Client: Which surface does this nanobody cover on its target, a DUF5615 domain-containing protein from the unclassified Parcubacteria group?

Target: MLHPLSAKIMSSSTHKTKFLLDENVRIELLRFLKDEGYDATFVRKGATDREVAVLSQQEERVLVTNDQDFSQYKHSDIYAVIWLRTPQNDVSALINSFCSLLDEYSDFAGIMIILRIDMRNAVNLD

Starting nanobody: EVQLLESGGGLVQPGGSLRLSCAASGFTFGRFSMSWVRQAPGKGPEWVSGIGGSGSKIYYAASVKGRFTISRDNSKNTLYLQMNSLRAEDTAVYYCARGGLTPRIIYNLPRGQGTLVTVSS

Consultant: Mainly the acidic end of a helix and the loop after it, plus a neighbouring helix and a stretch near the N-terminus. Every structure and change in binding here is predicted, not measured. Numbering is sequential along each chain, without an antibody scheme.

Client: Call the best design so far the parent. Is tyrosine in place of the binder's Phe32 predicted to improve on it?

Consultant: No, a large step backward. In CDR1, Phe32 rests against target Glu104 and Tyr105; with tyrosine, no reliable binding arrangement emerges. Perhaps there is no room for the added hydroxyl.

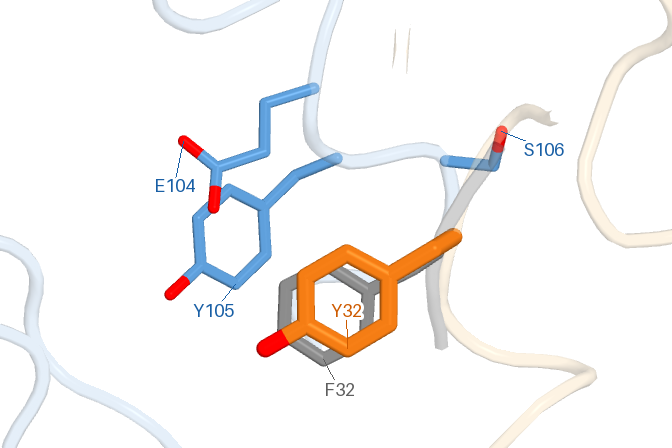
Tyrosine in place of Phe32 near target Glu104, Tyr105 and Ser106, with the old side chain gray, the new orange and target residues blue. These views use one predicted model apiece and draw its polar contacts as dashes; only those that persist from model to model count as bonds in the text.

Client: Your verdict on aspartate in place of Ser56 with glycine in place of Arg104: help, hindrance or neither?

Consultant: A major predicted hindrance. Ser56 in CDR2 only grazes target Ser13, while Arg104 in CDR3 forms salt bridges with target Glu36 and Asp103 and lies against Cys99. The variant cannot be placed confidently. Losing positive charge beside those acids may hurt, but either mutation could contribute.

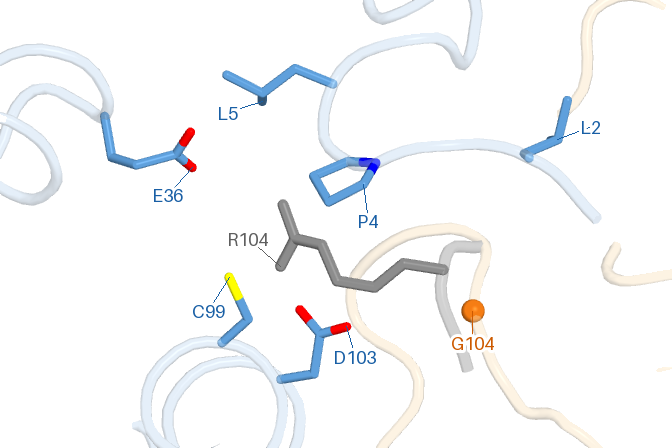
Glycine in place of Arg104, overlaid on the parent's pose, near target Glu36, Cys99 and Asp103.

Client: Would you expect valine in place of Ser54 with leucine in place of Ile58 to destabilise the complex?

Consultant: Yes, likely severely. In CDR2, Ser54 has no lasting contact and Ile58 just brushes target Ser11, yet the variant has no dependable fit. The contacts don't explain this.

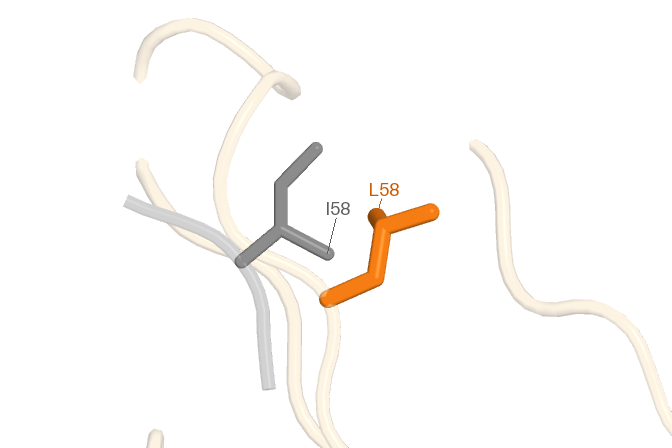
Leucine in place of Ile58, with no target residue close enough to draw.

Client: Is aspartate in place of Ser33 with leucine in place of Ile105 a predicted improvement?

Consultant: No, a large setback. Ser33 in CDR1 hydrogen-bonds to target Ser106 and, backbone to backbone, to Glu104. Ile105 in CDR3 skims target Ser100 and Asp103. The variant's placement is uncertain; charge repulsion is plausible, though this pair cannot isolate it.

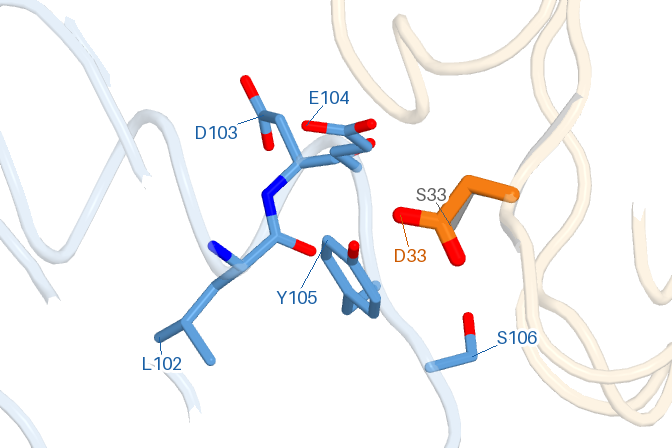
Aspartate in place of Ser33, overlaid on the parent's pose, near target Asp103, Glu104 and Ser106.

Client: Does lysine in place of Arg31 help or hinder?

Consultant: It greatly hinders predicted binding. Arg31 in CDR1 lies against target Tyr105, Asp107 and Ile111, pairs its backbone with Ser106 and Asp107, and hydrogen-bonds to the backbones of Asp107 and Ala109. Lysine keeps the charge but gives no convincing complex, suggesting that arginine's flat, hydrogen-bonding guanidinium matters.

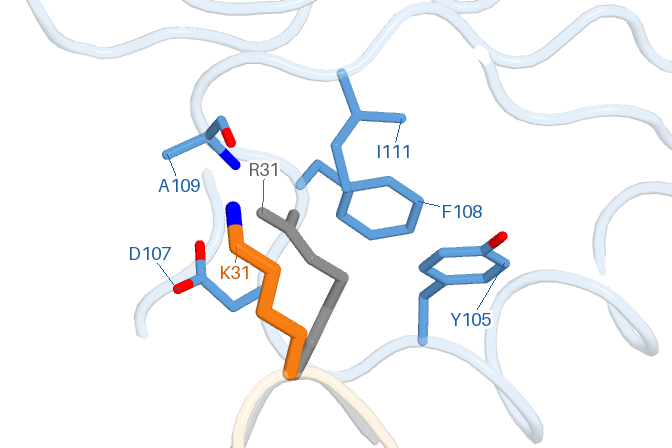
Lysine in place of Arg31 near target Tyr105, Asp107, Ala109 and Ile111.

Client: Would histidine in place of Ile105 destabilise the complex?

Consultant: No, it is likely much stabilised, and this variant becomes the parent. Isoleucine only skims target Ser100 and Asp103, whereas histidine settles against Ser100. A compact polar ring probably suits this polar helix face better.

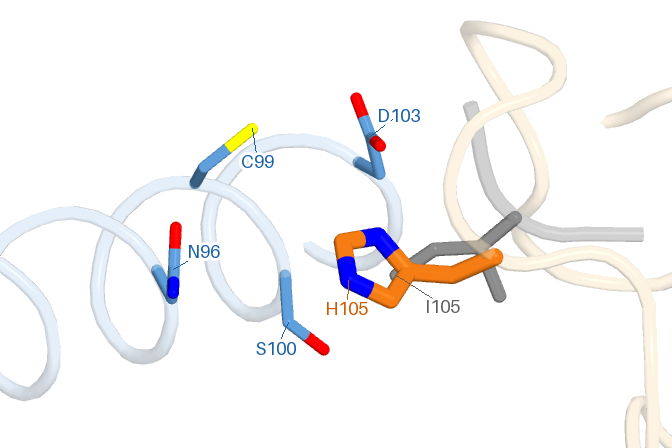
Histidine in place of Ile105 near target Asn96, Cys99, Ser100 and Asp103.

Client: Is aspartate in place of Leu101 predicted to beat that parent?

Consultant: No, it falls far behind. Leu101 in CDR3 leans on target Asp103, and their backbones hydrogen-bond. Aspartate leaves no trustworthy pose, perhaps because it brings one carboxylate against another.

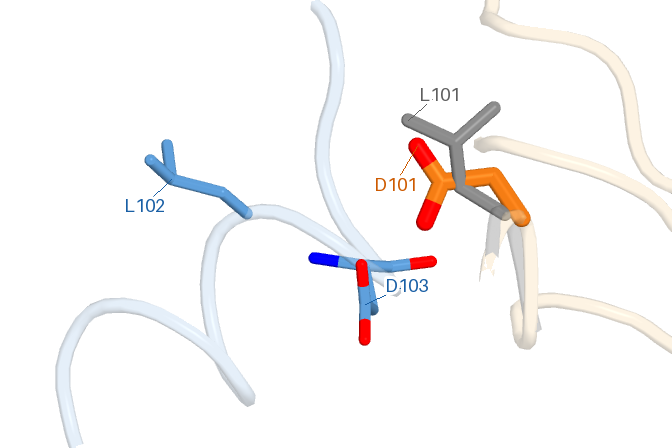
Aspartate in place of Leu101, overlaid on the parent's pose, near target Leu102 and Asp103.

Client: What is your verdict on asparagine in place of Arg31 with arginine in place of Lys57?

Consultant: A severe predicted hindrance. In the parent, Arg31 grips the target loop around Asp107, and Lys57 in CDR2 rests on target Thr14 and His15. The variant finds no clear placement. Asparagine may be too short to replace arginine, but the mutations' effects aren't separable.

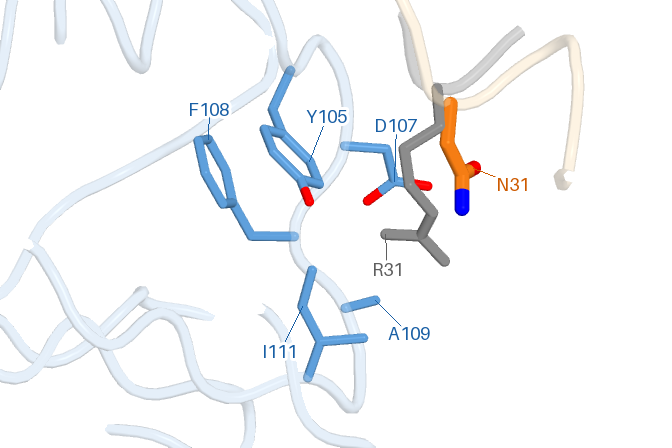
Asparagine in place of Arg31 near target Tyr105, Asp107, Ala109 and Ile111.

Client: Would you expect aspartate in place of Arg31 to destabilise the complex?

Consultant: Yes, likely by a lot. No reliable arrangement remains. Aspartate cannot donate arginine's side-chain hydrogen bonds and may repel target Asp107. Since lysine also fares badly, reach and shape seem to matter beyond charge.

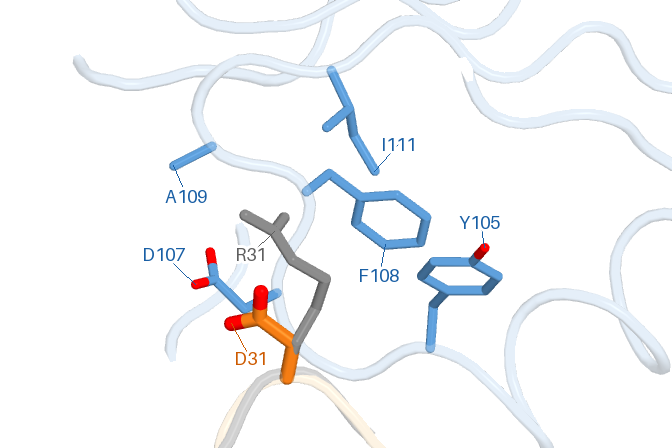
Aspartate in place of Arg31, overlaid on the parent's pose, near target Tyr105, Asp107 and Ala109.

Client: Is leucine in place of Arg104 a predicted improvement?

Consultant: No, a step backward. The salt bridges to target Glu36 and Asp103 give way to glancing contact with Leu5, Cys99 and Asp103, and binder Lys57 loses target Thr14. A hydrophobic side chain apparently cannot replace the charge pairing.

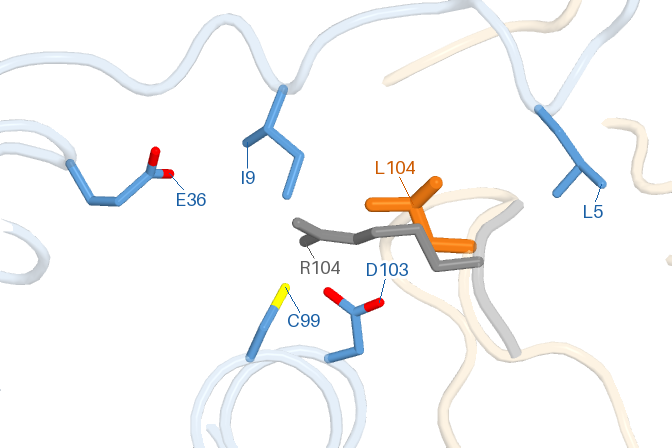
Leucine in place of Arg104 near target Leu5, Glu36, Cys99 and Asp103.

Client: Tyrosine in place of His105: help, hindrance or neither?

Consultant: A hindrance to predicted binding. Tyrosine still meets target Ser100 and adds a hydrogen bond to Asn96's backbone. However, binder Arg104 loses its salt bridge to target Glu36, and binder Lys57 loses target Thr14. The larger ring may gain its bond at the expense of other contacts.

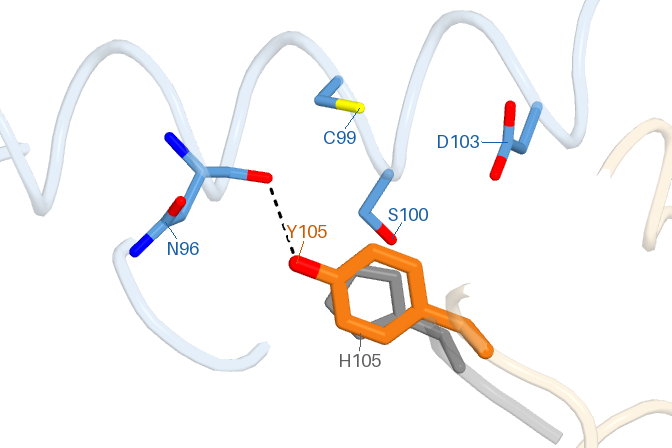
Tyrosine in place of His105 near target Asn96, Cys99, Ser100 and Asp103.

Client: Would glycine in place of Arg104, alone, destabilise the complex?

Consultant: Yes, it is likely destabilised. Glycine holds no steady contact, so the salt bridges vanish; the binder also shifts, and its Lys57 leaves target Thr14. As with leucine, the missing positive charge is a plausible cause.

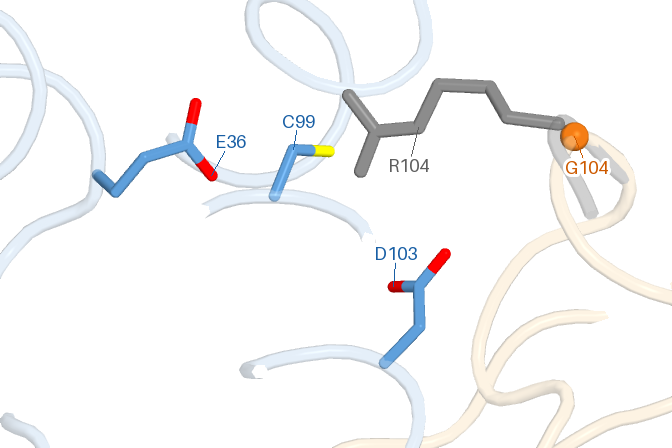
Glycine in place of Arg104 near target Glu36, Cys99 and Asp103.

Client: Is aspartate in place of Ser33, by itself, predicted to improve on the parent?

Consultant: No, a large step backward. Serine bonds to target Glu104 and Ser106, while aspartate alone is enough to leave the pose unresolved. Negative charge probably sits poorly beside target Asp103 and Glu104.

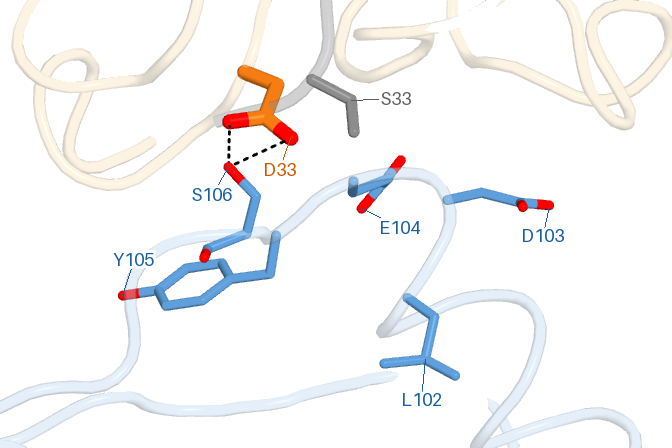
Aspartate in place of Ser33 near target Asp103, Glu104 and Ser106.

Client: Your verdict on asparagine in place of Lys57?

Consultant: A predicted help, making this variant the parent. Lysine lies against target Thr14 and His15; asparagine keeps the His15 contact and hydrogen-bonds to the backbone of target Ser13. A short amide may fit this loop more neatly than a long, flexible chain.

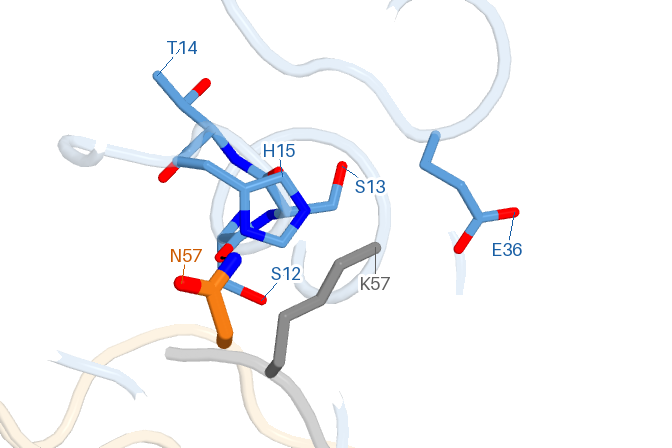
Asparagine in place of Lys57 near target Ser13, Thr14 and His15.

Client: Would asparagine in place of Ser33 with glycine in place of Pro103 destabilise the complex?

Consultant: No, it is likely stabilised, and both mutations are kept. Asn33 retains the backbone bond to target Glu104. It loses serine's bond to Ser106 but hydrogen-bonds to the target backbone at Leu102, Asp103 and Tyr105, nestling against Asp103, Glu104 and Ser106. Unlike aspartate, its neutral amide can donate hydrogen bonds. In CDR3, Pro103 has no lasting contact, while glycine grazes target Asp103 and may relax the binder's loop. Neither mutation can take sole credit.

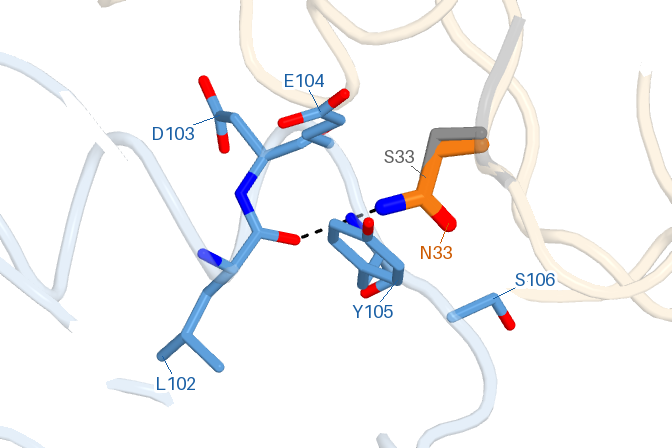
Asparagine in place of Ser33 near target Leu102, Asp103, Glu104, Tyr105 and Ser106.

Client: Which design ranks best overall?

Consultant: The one carrying Asn33, Asn57, Gly103 and His105. It is predicted to bind far better than the start, with a confidently modelled interface.

Its sequence: EVQLLESGGGLVQPGGSLRLSCAASGFTFGRFNMSWVRQAPGKGPEWVSGIGGSGSNIYYAASVKGRFTISRDNSKNTLYLQMNSLRAEDTAVYYCARGGLTGRHIYNLPRGQGTLVTVSS

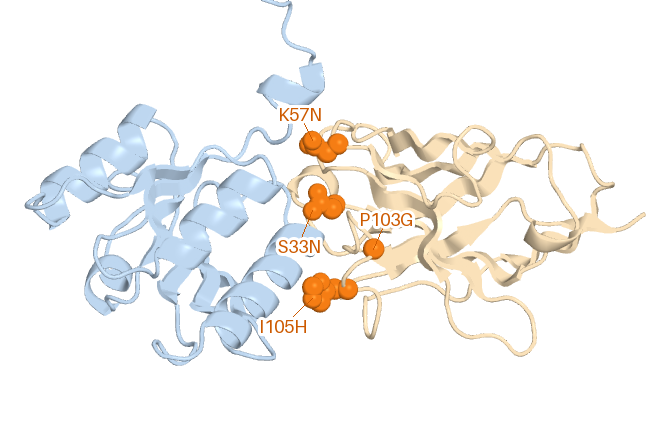
The whole final complex, target pale blue and binder pale orange, with side chains that differ from the start as orange spheres.

Client: So what does this target want from a binder?

Consultant: The predictions favor hydrogen bonding along the target backbone from Leu102 to Ala109, with positive charge facing the nearby acids. In CDR1, that means arginine at 31, phenylalanine at 32 and a small, neutral polar residue at 33, with asparagine ranking best when paired with the binder's Gly103.

In CDR3, Arg104 bridges target Glu36 and Asp103, Arg98 pairs with target Glu104, and Gly100, Leu101 and Thr102 hold target Asp103, although binder positions 98, 100 and 102 are untested. Histidine is favored at 105, against target Cys99 and Ser100. In CDR2, asparagine is favored at 57, where it bonds to the backbone of target Thr14 in the best design.

The predictions argue against aspartate at binder positions 31, 33 or 101, lysine at 31, tyrosine at 32 or 105, leucine or glycine at 104, and valine at 54 combined with leucine at 58.